Student: How does a binder cover exposed hydrophobic side chains while also satisfying nearby charges and a glycine-rich tail that offers mostly backbone? That is the problem at this site on an archaeal MoaD family protein.

The target is: MANVTLKLVAIFTDDVGLTYINYDNVDTLGEIINQFMDQYGRKIRKSFVDSQGKLENHAIILVNGRNHLFLDGLDTKLRDGDEIVLSPPIVGG

The starting minibinder, 64 residues long, is: MSEEEIEAHIRRAIREAPPDALTYISTHLFREGGHLYELVIMLNLDPETGRYEPSYRIFRLRNQ

Folding the sequences together gives this model.
């Protein structure tokens, strides 16, 4: 069980109205994403929400600077003080 | 925001990136012309060189 911070970037900050959200007493990344989407998913623009109300796969999810796809995906176990970042894809520059 | 300012933010992001991050995202809110923007910098570690390759995008935020 861990206490962690979710940082929202760009369109997610704009849609939700928050930059950081603290989650206490969680175990996995999937728990964070589920709680986040339960609370705010209806505010998220449709391009990032699938037909089942879940976060689309093209969103970037990092755990301490590592894409969760190179970890255990949504089963990735969290530790106290972990920073999770939710971002749209970055194209440009 | 000028190219020089963007480059300065990129250099700062490189200095601030955690030592083991494969990807690091740095963000900066700024106002210009009465509108709110967010500069989002993404650094991806190039395994061949050991250096970050930067990308960035500026988003105009709707409600500020």

Tutor: Every structure and binding outcome here comes from computation, not measurement. Initially, the binder's strands cover target V9, L62 and I90, while its loops reach target R66 and D14. Each trial makes swaps in the running best, beginning with this design.

Student: How does T27R+V40F alter recognition of the target?

Tutor: Predicted recognition worsens greatly. Binder T27 originally hydrogen-bonds to target K7 and touches V9, while binder V40 rests against target V9 and I90. The variant cannot be placed reliably. Arginine near a lysine and a bulky ring at position 40 are both plausible culprits.

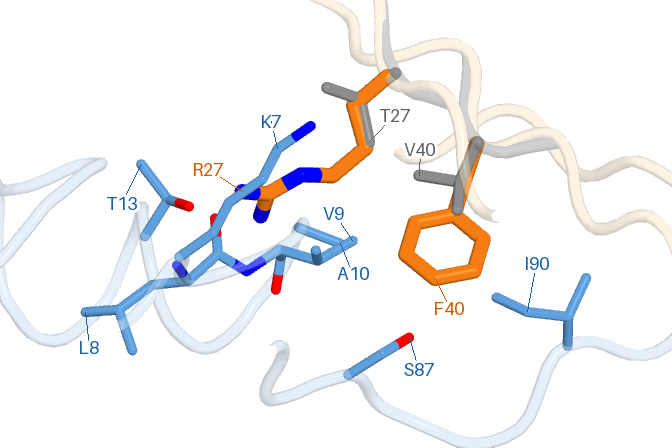
T27R+V40F laid onto the earlier pose, with old side chains gray, new ones orange, and target residues, including K7, V9 and I90, blue. Here and below, any dashes link polar atoms that lie close in one sampled model; the text follows the consensus of the predictions, so the two can differ.

Student: True or false: the S55R variant and the running best bind about equally.

Tutor: True, as modelled. Either side chain only grazes target I90 and G92. Binder Y56 gains a backbone hydrogen bond with target G92, without evident benefit.

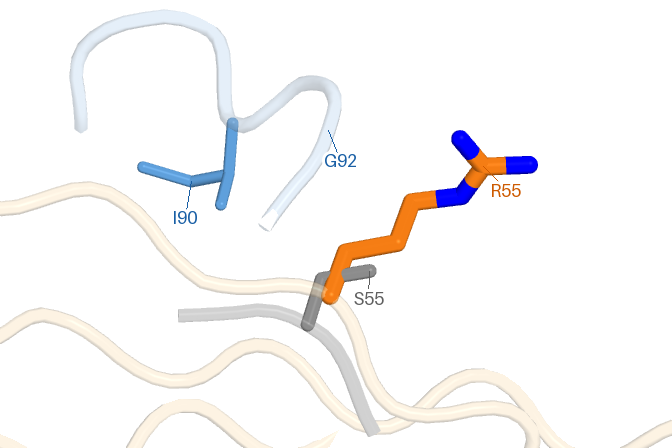
S55R beside target I90 and G92.

Student: What would you expect T23V to do to binding strength?

Tutor: Probably nothing. Valine resembles threonine in shape, and keeps both the first strand's contact with target L62 and its backbone hydrogen bond to G65. The hydroxyl seems dispensable.

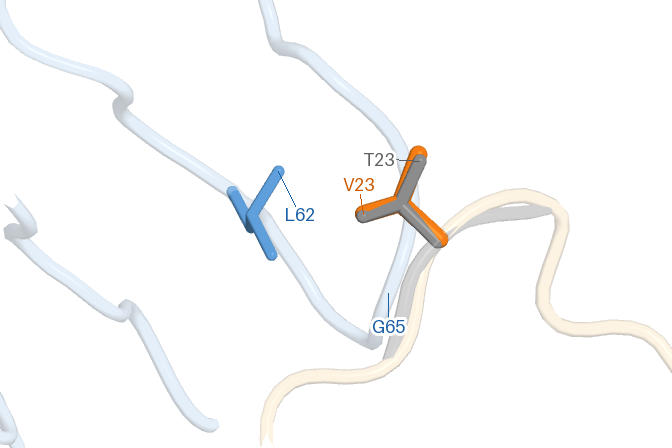
T23V beside target L62 and G65.

Student: Is Y56T+R57S predicted to improve on the running best?

Tutor: No, it is a step backward. In the binder's third strand, Y56 lies against target G93, and R57 brushes target P89 and I90. Shortening both may leave that tail less covered, but the variant's position is too uncertain to tell.

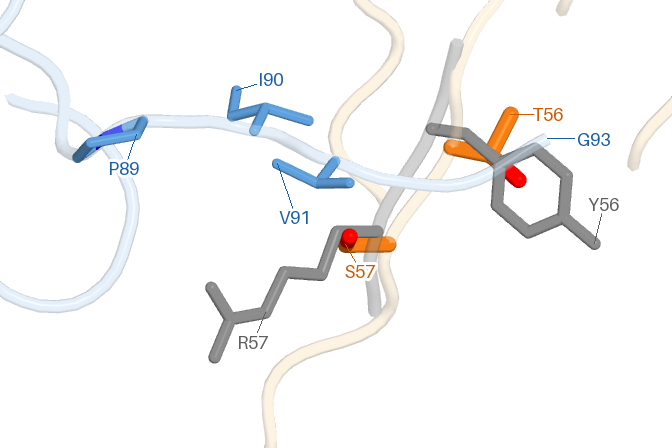
Y56T+R57S near target P89, I90, V91 and G93.

Student: How does T23S+M42I affect recognition?

Tutor: It worsens in the prediction. Binder T23 and M42 originally meet target L62 and I90, respectively. Serine lacks a methyl group and isoleucine lacks methionine's reach, so either could loosen the fit, though no dependable pose emerges to confirm it.

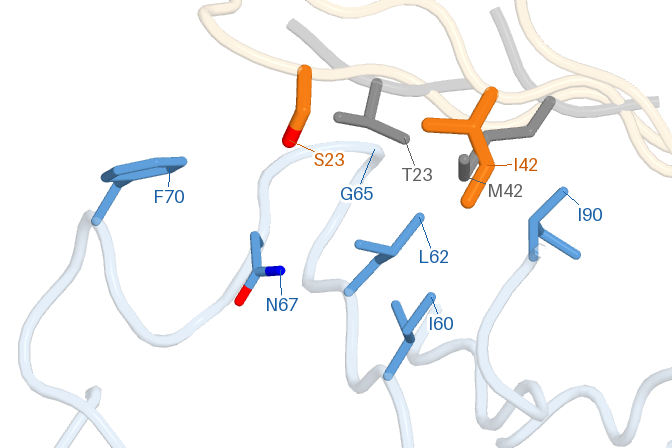
T23S+M42I with target residues including L62, G65 and I90.

Student: Suppose I claim that R57E+L61F leaves binding about the same.

Tutor: False; predicted binding is far better, and this becomes the running best. Where binder R57 skimmed the tail, E57 lies against target I90 and V91 and hydrogen-bonds to the backbone of V91 and G92. Binder loop position 61 moves from target A10 and D14 to T13 and D14, while binder F59 trades target P88 and I90 for D14. A carboxylate suits exposed backbone amides and a ring offers a broad surface, but this trial cannot divide the credit.

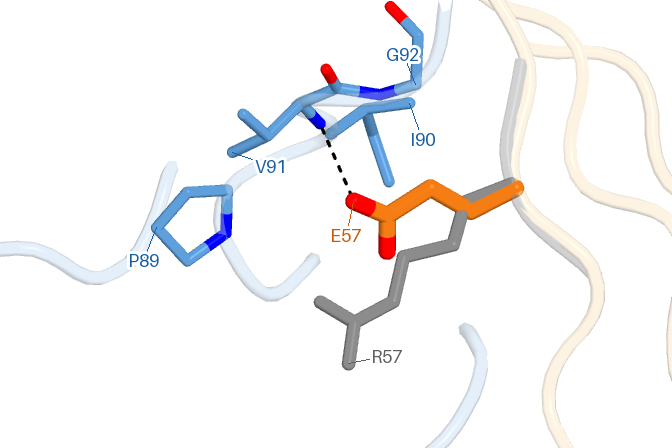
R57E beside target P89, I90, V91 and G92.

Student: Would you expect N63E+Q64N to change binding strength?

Tutor: Probably not. Binder N63 touches and hydrogen-bonds to target D14, whereas E63 makes no lasting contact, and neither residue at 64 does. Binder R62 gains contact with D14, perhaps compensating.

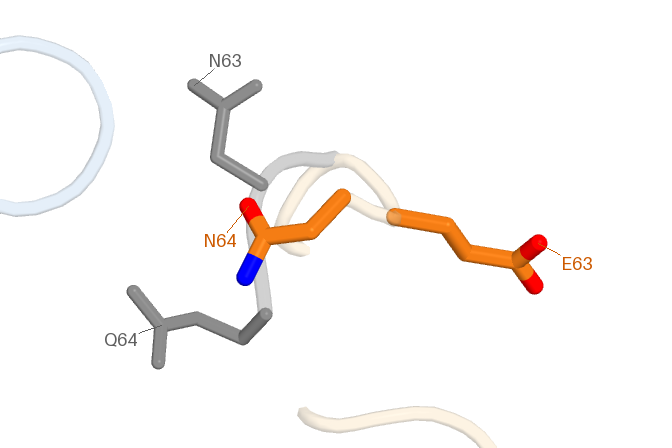
N63E+Q64N, with the old binder laid onto the new pose and no target residue near enough to draw.

Student: Is R62S a predicted improvement?

Tutor: No, roughly equal. Serine removes a positive charge near target R45, keeps the loop's backbone hydrogen bond to target D14 and adds another. Binder A21 also meets target G65. These favorable-looking contacts don't explain the tie.

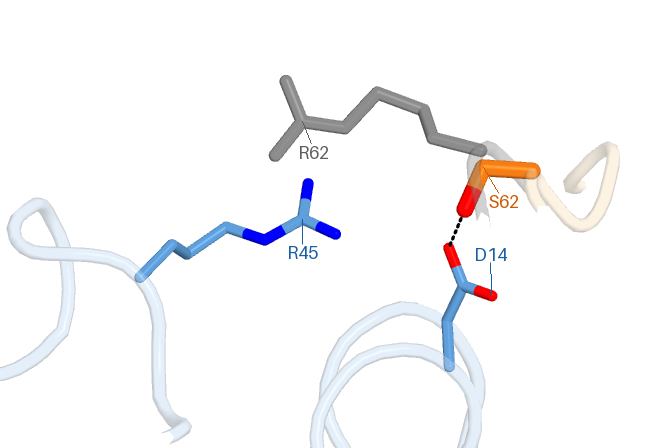
R62S near target D14 and R45.

Student: What does R62K do to recognition?

Tutor: Predicted recognition is unchanged. The backbone bond to target D14 persists, the close approach to target R45 disappears, and binder Q64 gains a hydrogen bond to D14's backbone. Position 62 apparently works through its main chain.

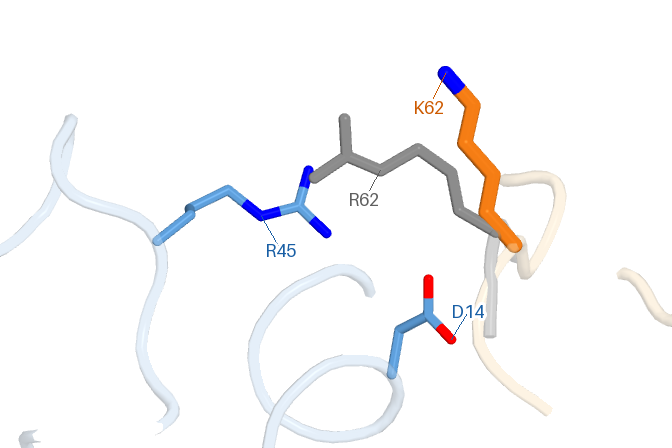
R62K near target D14 and R45.

Student: True or false: L22Y+T23Y binds about as well as the running best.

Tutor: False; it is predicted to bind worse. Binder Y22 still touches target R66 but loses leucine's backbone hydrogen bond with G65. Binder Y23 reaches target I60 as well as L62, and binder T27 gains contact with target K7. The added contact may not repay the disturbed backbone pairing.

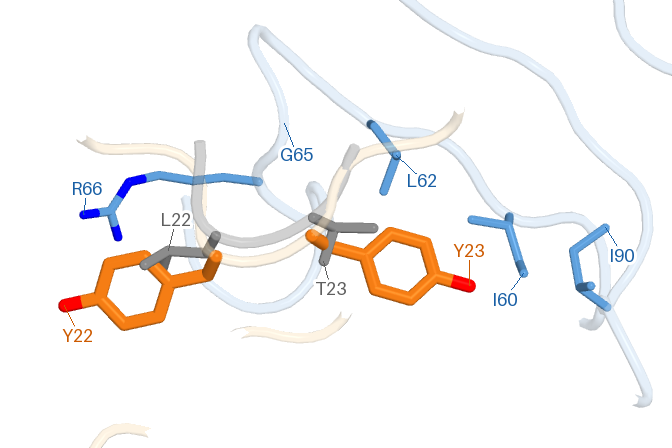
L22Y+T23Y with target I60, L62, G65, R66 and I90.

Student: What should E57Q do to binding strength?

Tutor: Probably nothing. Glutamine loses the hydrogen bonds to target V91 and G92 and only skims the tail, while binder T27 settles against target K7. Those bonds and the negative charge therefore seem inessential. E57 stays.

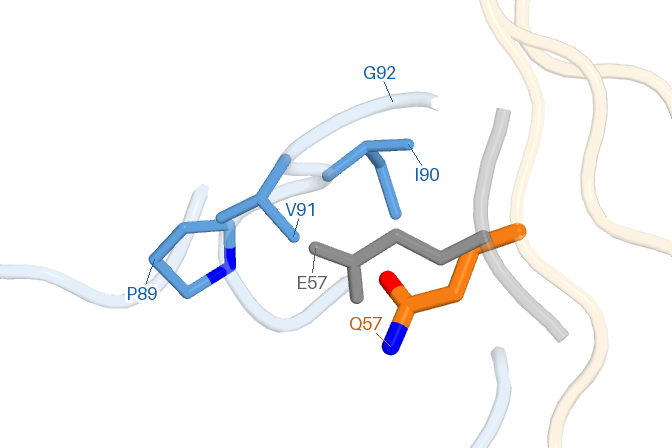
E57Q beside target P89, I90, V91 and G92.

Student: Does D20N+E38L come out ahead in the predictions?

Tutor: No, far behind, with no trustworthy placement. Binder D20 has only glancing contact with target R66, but E38, in the binder's second strand, hydrogen-bonds to target A10's backbone. Leucine's side chain cannot do that, which may explain the loss, although D20N could contribute.

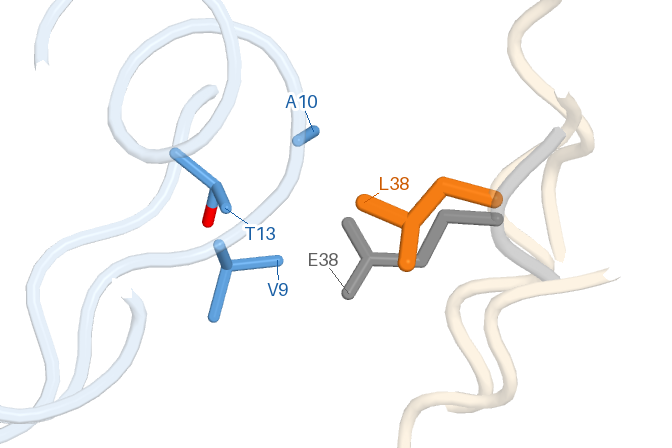
E38L laid onto the earlier pose, near target V9, A10 and T13.

Student: How does V40A alter recognition?

Tutor: Predicted recognition improves, making this the running best. Alanine keeps contact with target I90 and gives up V9, while binder I25 now reaches both. A smaller side chain seems to let the neighboring strand settle closer, consistent with the poor result for the pair containing V40F.

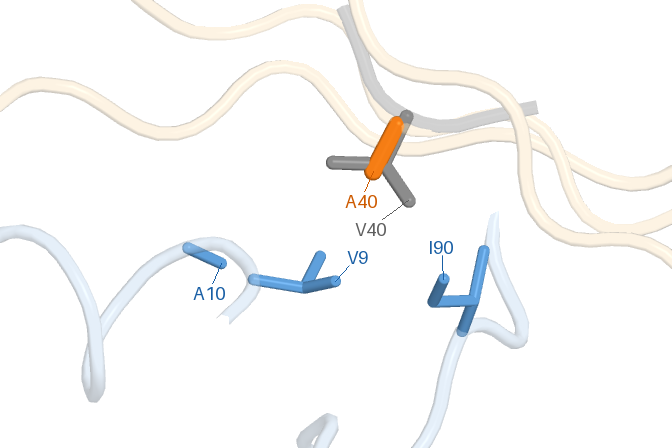
V40A beside target V9, A10 and I90.

Student: My claim is that F61Y binds about equally. True?

Tutor: True, by prediction. Both rings lie against T13 and D14 on the target's helix, so the hydroxyl apparently adds little. F61 stays.

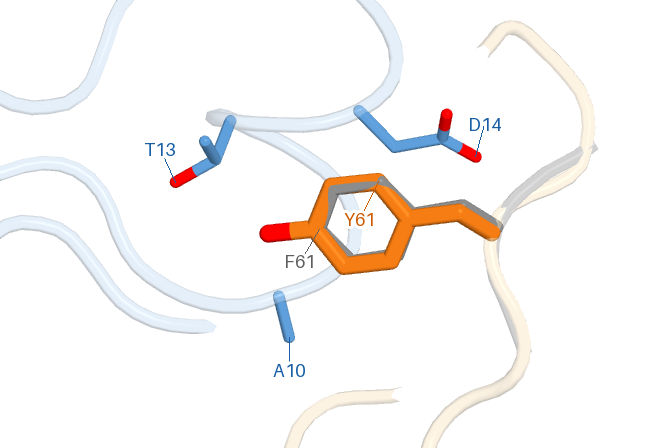
F61Y beside target A10, T13 and D14.

Student: What do you expect R51E+S55R to do to binding?

Tutor: Probably strengthen it, and both swaps join the running best. The contacts don't explain why. In the binder's third strand, position 51 has no persistent target contact either way, and R55 trades serine's hydrogen bond to target I90's backbone for light contact with the tail. S55R alone was neutral, but in an earlier design, so neither swap can take the credit.

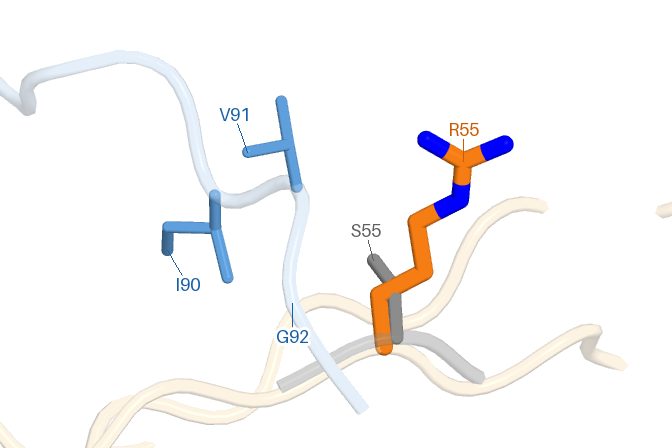
S55R beside target I90, V91 and G92.

Student: Is A21R+F61Y predicted to beat the running best?

Tutor: No, they are about level. Binder A21 hardly reaches target G65, whereas R21 contacts target N64 and G65 and forms a salt bridge with E83. Binder Y61 keeps the ring's contacts. Losses elsewhere may offset the gain: binder I25, T27 and F59 ease away from target V85, K7 and D14, respectively, though F59 picks up target P88.

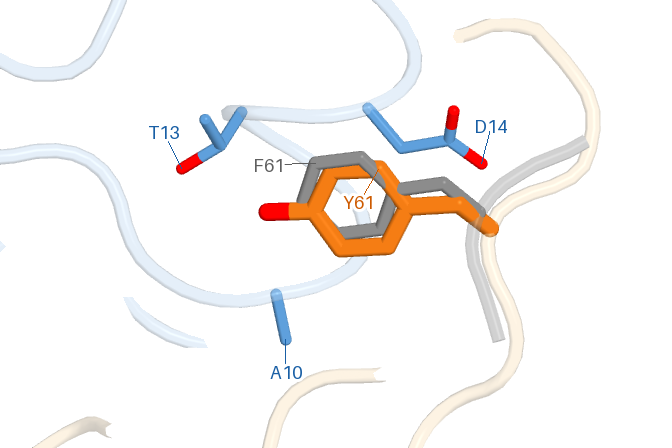
F61Y with target A10, T13 and D14.

Student: How does F61L+N63D change recognition?

Tutor: It becomes far worse, as modelled. Binder L61 touches target A10 instead of T13 and D14. Binder D63 loses asparagine's hydrogen bonds to target D14 and D15, plausibly through charge repulsion. Farther away, binder L22 leaves target G65 and R66 for F70, binder I25 leaves target V9 for I60, and binder D20 gains a salt bridge with target R66. Since an acid at 63 was tolerated earlier, I suspect the lost ring, but that swap is not isolated.

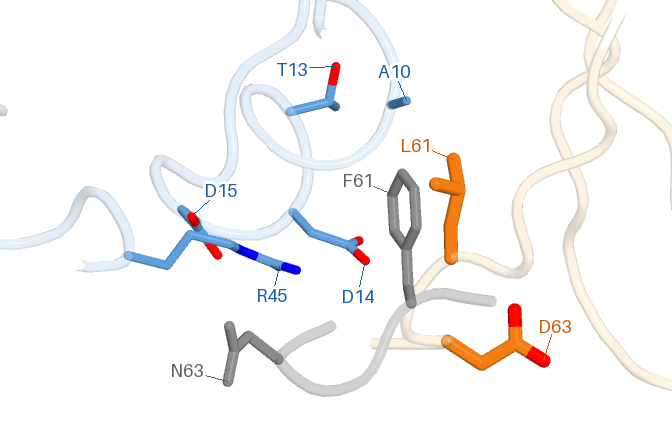
F61L+N63D near target A10, T13, D14, D15 and R45.

Student: Which design is best overall?

Tutor: The one carrying V40A+R51E+S55R+R57E+L61F, predicted to bind far better than the start, with a confidently modelled interface.

Its sequence is: MSEEEIEAHIRRAIREAPPDALTYISTHLFREGGHLYELAIMLNLDPETGEYEPRYEIFRFRNQ

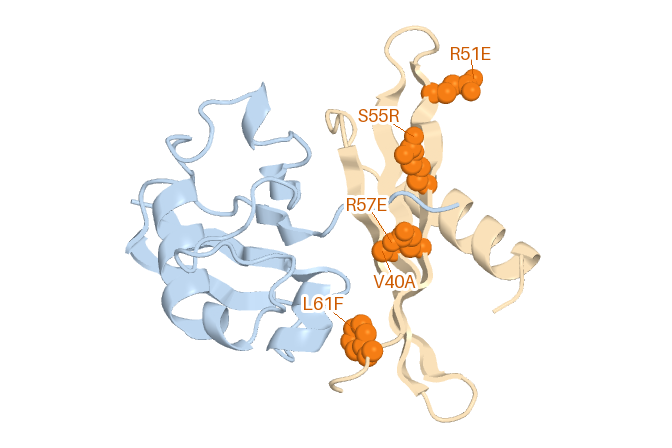
The whole final complex, with the target pale blue, the binder pale orange, and side chains that differ from the start as orange spheres.

Student: What does this target want from a binder?

Tutor: The predictions favor a close hydrophobic fit over target V9, L62 and I90, supplied by binder I25 and M42 with a small residue at 40. Around it, they favor backbone pairing from binder 22 and 23 to target G65, with threonine or valine at 23, and polar groups at binder 27 and 38 to hydrogen-bond with target K7 and A10.

At the target's helix, they favor phenylalanine or tyrosine at binder 61, alongside F59 and a loop that hydrogen-bonds to target D14. Binder Y56 and E57 follow the target's tail, although glutamine serves at 57, and 62 accepts arginine, lysine or serine.

The warnings come from paired swaps, so they are less certain. The predictions disfavor added bulk at binder 22 and 23 or 27 and 40, shorter side chains at 23 and 42 or 56 and 57, removing the acids at 20 and 38, and losing the ring at 61 while placing aspartate at 63.